Biochemist: The target is ureidoglycolate lyase from Pseudomonadota. Its sequence: MTRTIKAEPLTPEALAPWGQVLTSNGGPAQRDEYATSTDNLRGHAKLNVTFMRVADRAPRIKAIERHPHSMQLFVPMNGVRYLAVVCPALPDGGPDIANIRAFVAHGGQAVNYDAGVWHGPLCVLDKPGDFTMIRHDDGGPEDTELVMVDETIEVELPE

The starting design, a 75-residue minibinder: MARRYRIEIEALPDDRTRVTIRDLDDGDELIIEKSLYRPGEPPYPILRENDEPGDSPNYEVDVDEETRIVTIRRR

Predicted structure:
């Protein structure tokens, strides 16, 4: 089964239920913004900074995940556009797949997801993207909860 | 208590971004500004405290040669 959702521009207001948008081209200060949360809800979990090159791909959503015990920050390092994908939680805590939303971020925007929110894997647009990912983890099975979406969700980019 | 961090981003020329991670308990910093997208360069950051992967007093650096993913973990 395939359905299509329309992506929206990424804004701090739109992302607010799931986290923070940081902007690297901000105001008069030299430090443009900083993460308002670096939550590590398990005291033993350690900082994990991961660099990765992510190939650009067609805008499809096939999985949703959350990190119940940590924030997760994604910073584009080379100006690439990408999709920030989020969804609400159901009353039982599972992902509300019917209400998935996608936002198009420009390369000056980073996203800092709150602990426990459902978000999708990065979907990089136009060209391969270099990202810094920051979270806390202990390498154990409780770091990440992953749910495969048993349909294909195509994302229509805004004009 | 969990360690506390301050994480900042700054714009650099040519659509690049610097990330600074300051450990608020001991003042140690990681500074990451090298884009992995540059052809012919290694797929890992330039660390302020250590320009080479795998050599840091407070951090363990792992480079996966197949995926070119670089993981930096607090010791």
């Amino acid at each position: 089964m395939t359905r299509t959702i329309k992506a929206e521009p990424l804004t701090p207001e739109a992302l607010a239920p799931w986290g923070q948008v940081l902007t690297s081209n901000g105001g008069p200060a030299q430090r443009d913004e900083y993460a308002t949360s670096t939550d590590n809800l398990r005291g033993h979990a350690k900082l994990n900074v991961t660099f990765m090159r992510v190939a650009d791909r067609a805008p499809r959503i096939k999985a949703i995940e959350r990190h119940p015990h940590s924030m997760q920050l994604f910073v584009p390092m080379n100006g690439v556009r990408y999709l920030a994908v989020v969804c609400p939680a159901l009353p039982d805590g599972g992902p509300d797949i019917a209400n998935i939303r996608a936002f198009v971020a420009h390369g000056g925007q980073a996203v800092n997801y709150d602990a426990g929110v459902w978000h999708g894997p990065l979907c990089v647009l136009d060209k391969p993207g270099d990202f810094t990912m920051i979270r806390h983890d202990d390498g154990g099975p409780e770091d990440t909860e992953l749910v495969m979406v048993d349909e294909t969700i195509e994302v229509e980019l805004p004009e | 208590m969990a360690r506390r961090y301050r994480i900042e981003i700054e714009a650099l020329p040519d659509d690049r971004t610097r990330v600074t991670i300051r450990d608020l308990d001991d003042g140690d910093e990681l500074i990451i500004e090298k884009s992995l997208y540059r052809p012919g360069e290694p797929p890992y950051p330039i660390l302020r405290e250590n320009d080479e992967p795998g050599d840091s007093p407070n951090y363990e650096v792992d480079v996966d040669e197949e995926t070119r993913i670089v993981t930096i973990r607090r010791r």

Where does it sit?

Structural biologist: Across several target strands and neighboring loops, with its own strands 1 and 6 pairing with the target's backbone. The structures here are models, so every effect on binding is a prediction too.

Biochemist: What do R6M, I72T and R74M do?

Structural biologist: They are expected to hurt badly. Position 6 leaves target Y34, and T72 keeps its backbone bond to target V49 but loses isoleucine's hydrophobic packing. M74 retains the contacts with target L47.

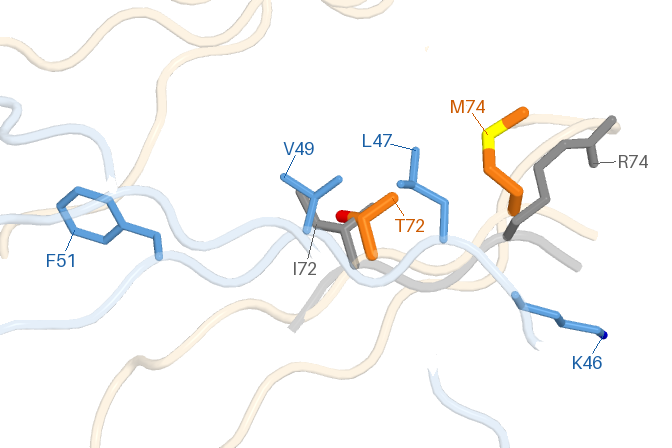
I72T and R74M near target K46, L47, V49 and F51, with old side chains gray, new ones orange and target residues blue. Here and below, any dashes link polar atoms that lie close in one sampled model; only those that persist from model to model count as bonds in the text.

Biochemist: And E8P, A11G and R74I?

Structural biologist: Strongly disfavored by the calculation, with no reliable placement. The original residues touch target Y34, S24 and L47, respectively. Proline and glycine may destabilize strand 1.

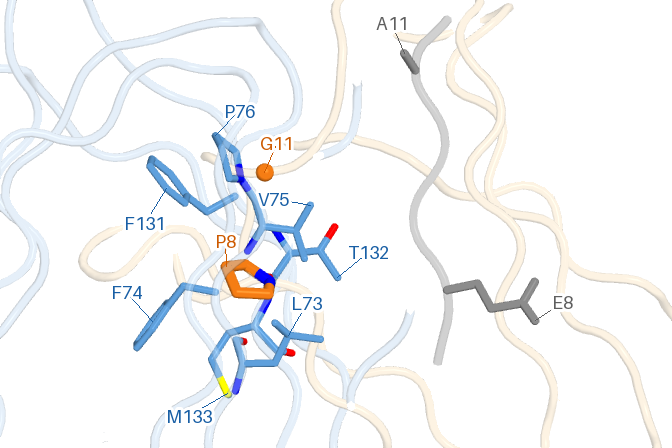
E8P and A11G, overlaid on the earlier pose, near target L73, V75 and T132.

Biochemist: What about I7M, V19I and Y37I?

Structural biologist: Predicted binding is reduced. M7 and I19 keep their hydrophobic partners, but position 7 loses its backbone bond to target A35, and binder Y5 its bond to target T38. Position 37 no longer grazes target R53.

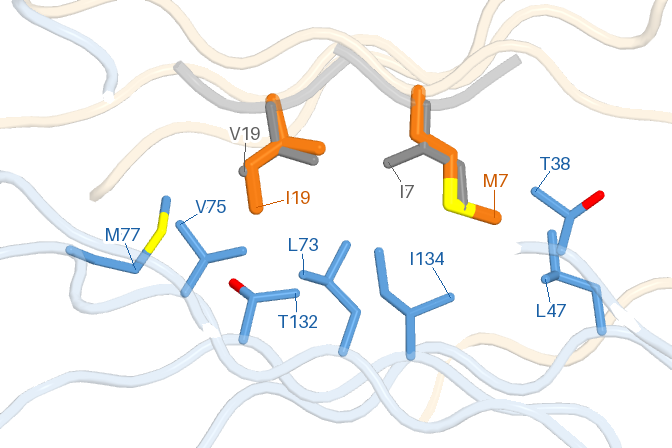
I7M and V19I among target T38, L73, V75, M77 and I134.

Biochemist: Suppose I7M comes with R16V?

Structural biologist: Predicted binding is essentially unchanged, so the starting design remains the running best. M7 keeps the bond to target A35 and adds target M71, suggesting methionine can fit. Position 16 still only brushes target M77, while binder D15 and T17 lose hydrogen bonds.

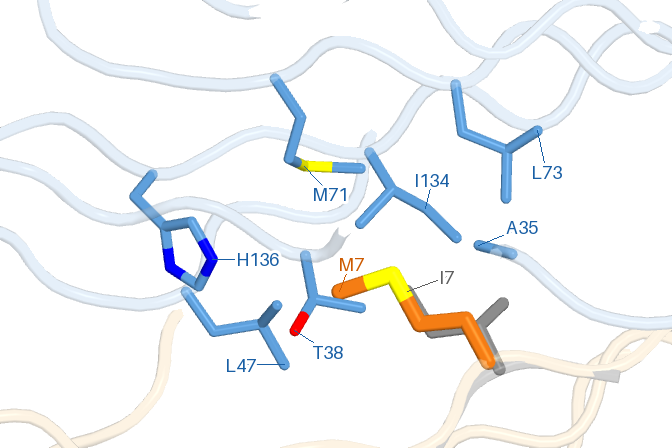
I7M beside target A35, T38, M71, L73 and I134.

Biochemist: How do K34R and P53L fare?

Structural biologist: They are expected to help, and become part of the running best. Binder K34 has no stable contact, whereas arginine reaches target N78 and forms a salt bridge with target D130, despite the nearby positive charge of target R53. Binder position 53 stays off the interface. Arginine's reach is a plausible explanation, though neither swap appears alone.

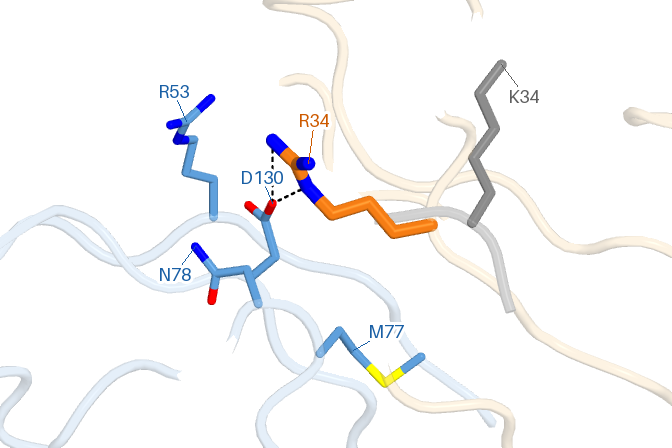
K34R near target R53, M77, N78 and D130.

Biochemist: What happens with I9A and R73K?

Structural biologist: Predicted binding is sharply reduced, and the pose is uncertain. Alanine is probably too small to replace I9 against target L22, T23, S24 and V75. Lysine keeps the charge that R73 offers target D137, but changes its geometry.

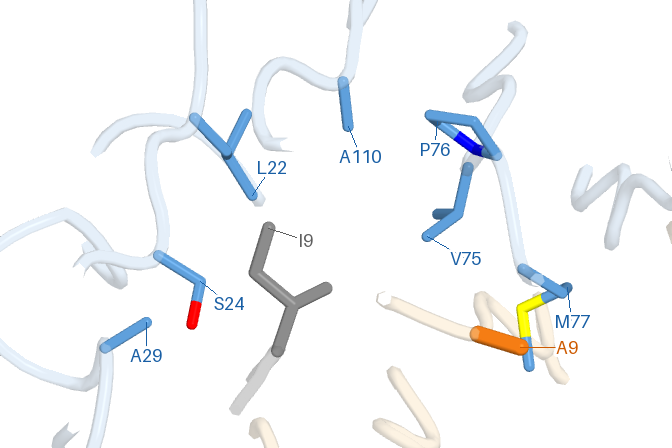
I9A, overlaid on the earlier pose, near target L22, S24 and V75.

Biochemist: And I9V, D15G and R73E?

Structural biologist: These are predicted to be very harmful, again with no dependable pose. Valine shrinks position 9, glycine may loosen the loop bonded to target G79, and glutamate would put a negative charge beside target D137.

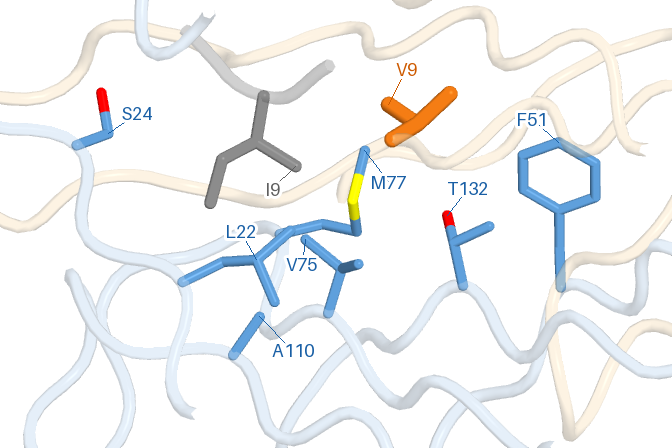
I9V, overlaid on the earlier pose, near target L22, S24 and V75.

Biochemist: What of Y44L, R48Y and R68Y?

Structural biologist: This variant is predicted to bind more tightly and becomes the running best. Positions 44 and 68 only skim target F51, before and after, and 48 makes no lasting contact. Binder Y37 gains packing against target R53, but the swapped residues' contacts don't explain the gain.

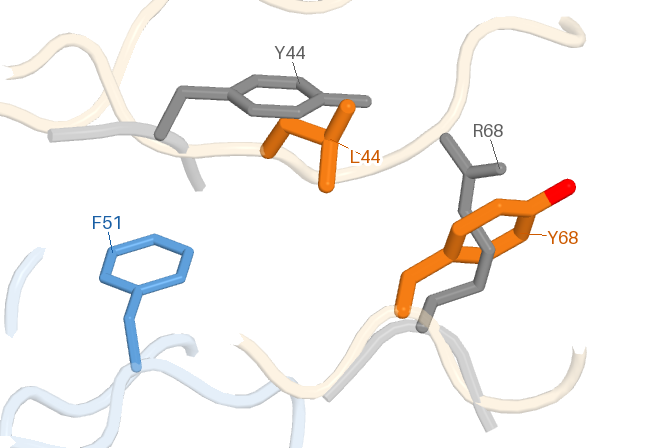
Y44L and R68Y near target F51, with the old binder overlaid on the new pose.

Biochemist: How about I9F, Y37H and V70I?

Structural biologist: They are expected to hurt greatly. F9 reaches target A110, but the backbone bonds from binder 9 and 7 to target E33 and A35 disappear, perhaps because the bulky ring displaces the strand. H37 leaves target R53, while I70 stays paired with target F51.

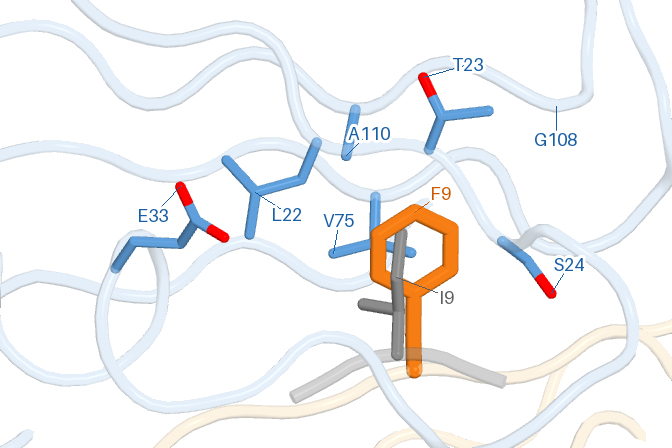
I9F among target L22, S24, E33, V75 and A110.

Biochemist: What does the trial with R6N and R74L show?

Structural biologist: The design is predicted to bind far more weakly. The shorter N6 gives up arginine's hydrogen bond and packing with target Y34. L74 lies against target L47 but loses the backbone bond to it.

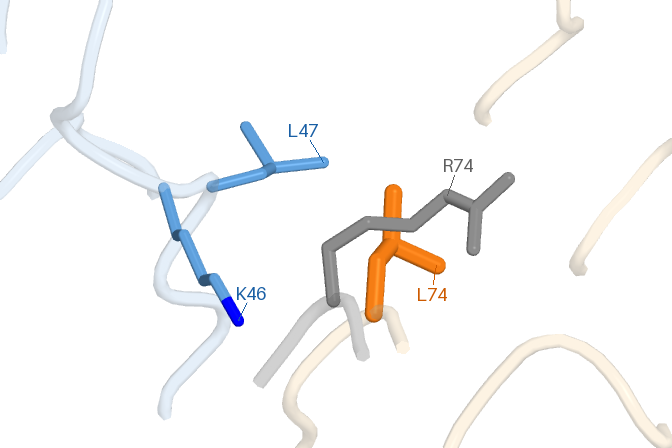
R74L beside target K46 and L47.

Biochemist: And M1G, I32Q and I72M?

Structural biologist: Heavily disfavored by the calculation, which finds no convincing pose. M1 barely meets the target, but I32 borders hydrophobic target V49, F51 and M77, where polar glutamine may fit poorly. Methionine replaces the branched, strand-favoring I72 against target V49.

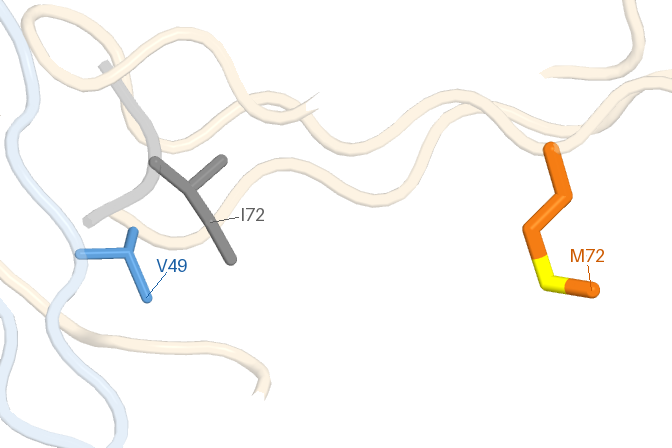
I72M, overlaid on the earlier pose, beside target V49.

Biochemist: What follows from A11P, L36P and L44Y?

Structural biologist: Predicted binding is improved, so all are carried forward, restoring the original Y44. P11 rests against target S24 as alanine does, position 36 stays clear, and 44 still grazes target F51. Binder E8 and E10 gain salt bridges to target R31, although I9 loses its backbone bond to target E33. The prolines may stiffen a useful conformation.

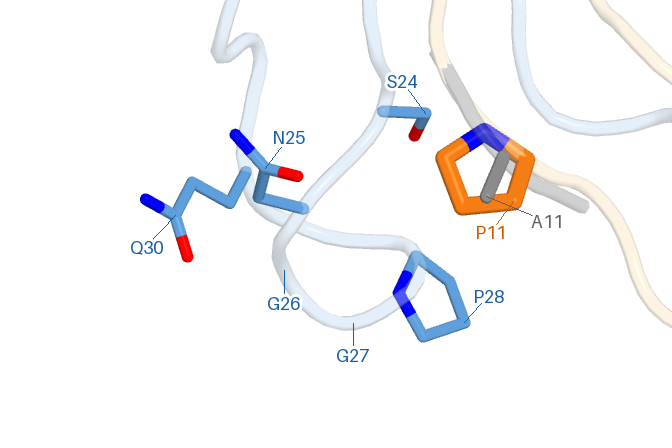
A11P beside the target loop containing S24, G26 and P28.

Biochemist: What about D15G, R34S and P43R?

Structural biologist: They are predicted to be severely harmful. G15 loses the backbone bond to target G79. S34 bonds to the backbone of target M77 but gives up F51 and the salt bridge to D130. Binder R43 takes over that bridge, yet loses proline's packing across target F51, R53 and D130.

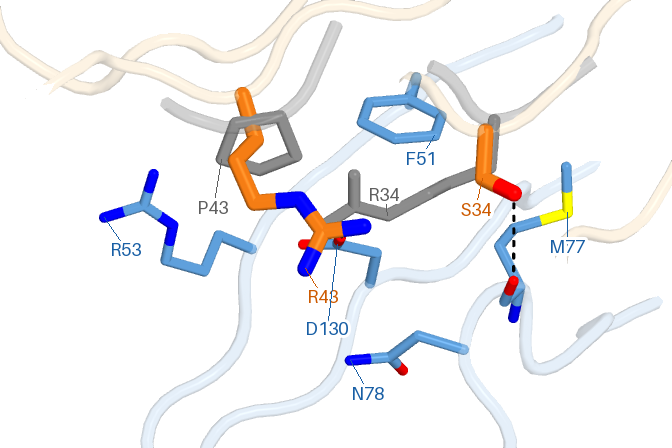
R34S and P43R near target F51, R53, M77 and D130.

Biochemist: And A2D, E10Q and R74Y?

Structural biologist: Predicted binding is greatly reduced. D2 withdraws from target N40, and neutral Q10 cannot form the salt bridge to target R31. Y74 keeps the contacts with target L47, but neighboring binder R75 loses its bond to target K46.

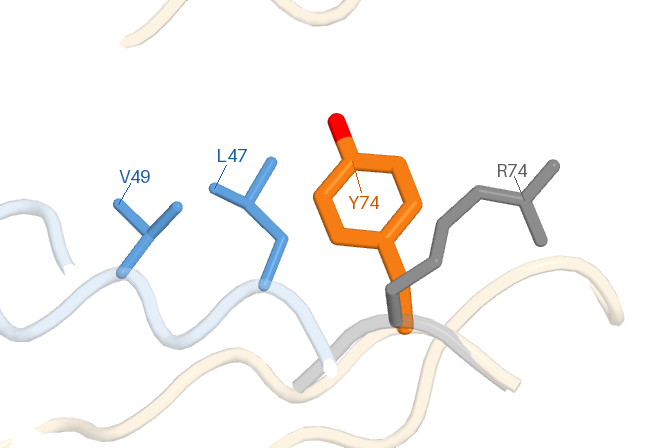
R74Y near target L47 and V49.

Biochemist: How do E8Y, P43L and Y44F compare?

Structural biologist: They are expected to hurt. Y8 still packs against target R31 and Y34 but lacks the salt bridge, though binder E29 gains one to R31. L43 only brushes the surface that proline covers, and position 44 remains marginal.

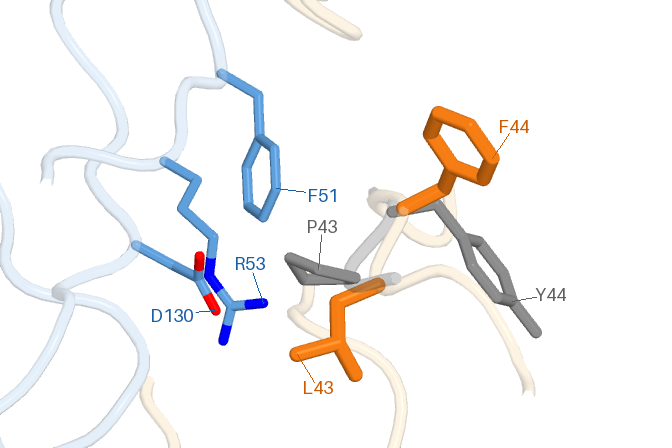
P43L and Y44F near target F51, R53 and D130.

Biochemist: What about I9V, D15G and R34K?

Structural biologist: This design is predicted to bind much more weakly. V9 retains target V75 but loses L22 and T23, and G15 leaves target G79. K34 keeps arginine's contacts, including target D130, so the other swaps look more suspect.

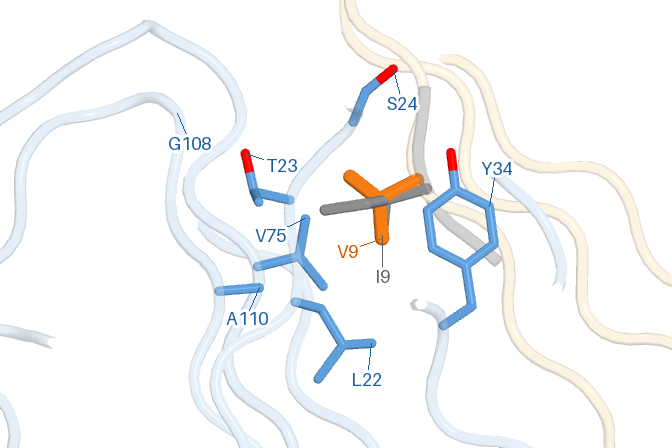
I9V near target L22, T23 and V75.

Biochemist: And R6A, P45F and V70T?

Structural biologist: Strongly disfavored by the calculation. A6 loses the packing against target Y34, and binder E10 its salt bridge to target R31. F45 and T70 both keep their contacts with target F51.

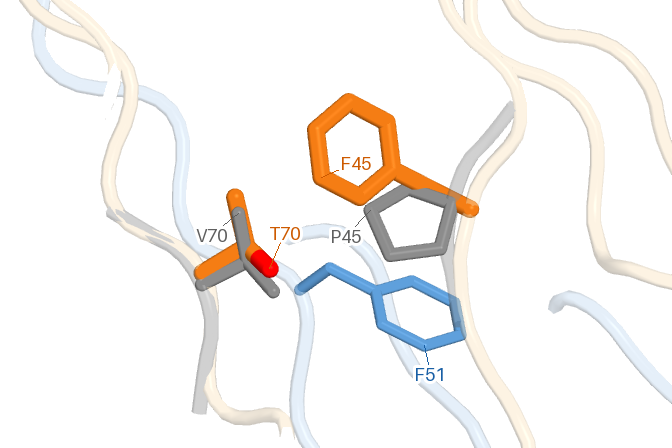
V70T and P45F beside target F51.

Biochemist: Which design comes out best overall?

Structural biologist: The one carrying A11P, K34R, L36P, R48Y, P53L and R68Y, predicted to bind far more tightly than the start, with a confidently modeled interface.

Its sequence: MARRYRIEIEPLPDDRTRVTIRDLDDGDELIIERSPYRPGEPPYPILYENDELGDSPNYEVDVDEETYIVTIRRR

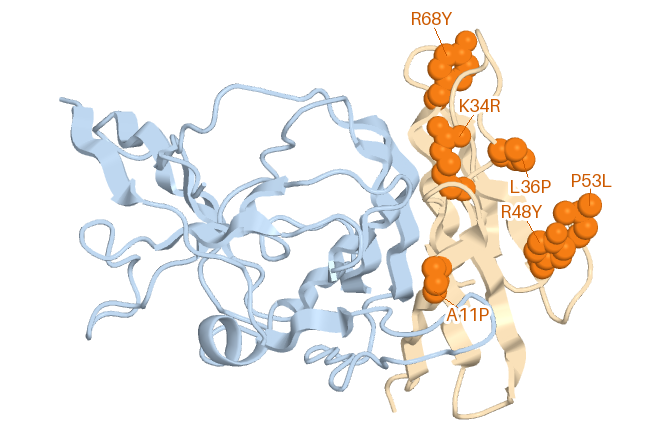
The final complex, target pale blue and binder pale orange, with side chains that differ from the start as orange spheres.

Biochemist: So what does this target want?

Structural biologist: The predictions favor backbone pairing on both sides of a hydrophobic center. Binder I7 pairs with target A35, while binder V70, I72 and R74 pair with target F51, V49 and L47. Medium-sized hydrophobic side chains at binder 7, 9, 19, 21 and 72 cover target L22, V49, L73, V75 and I134. Binder D15 and T17 hold the target's backbone near M77 and G79.

Around that center, they favor acidic binder residues at 8 and 10 facing target R31, arginines at 34 and 73 facing target D130 and D137, R6 against target Y34, and proline at 43 against target F51.

They argue against shrinking or enlarging I9, shortening R6, putting glycine at 15, and replacing I72, R73 or R74. Those swaps always come with others, so each warning is an inference from the combinations.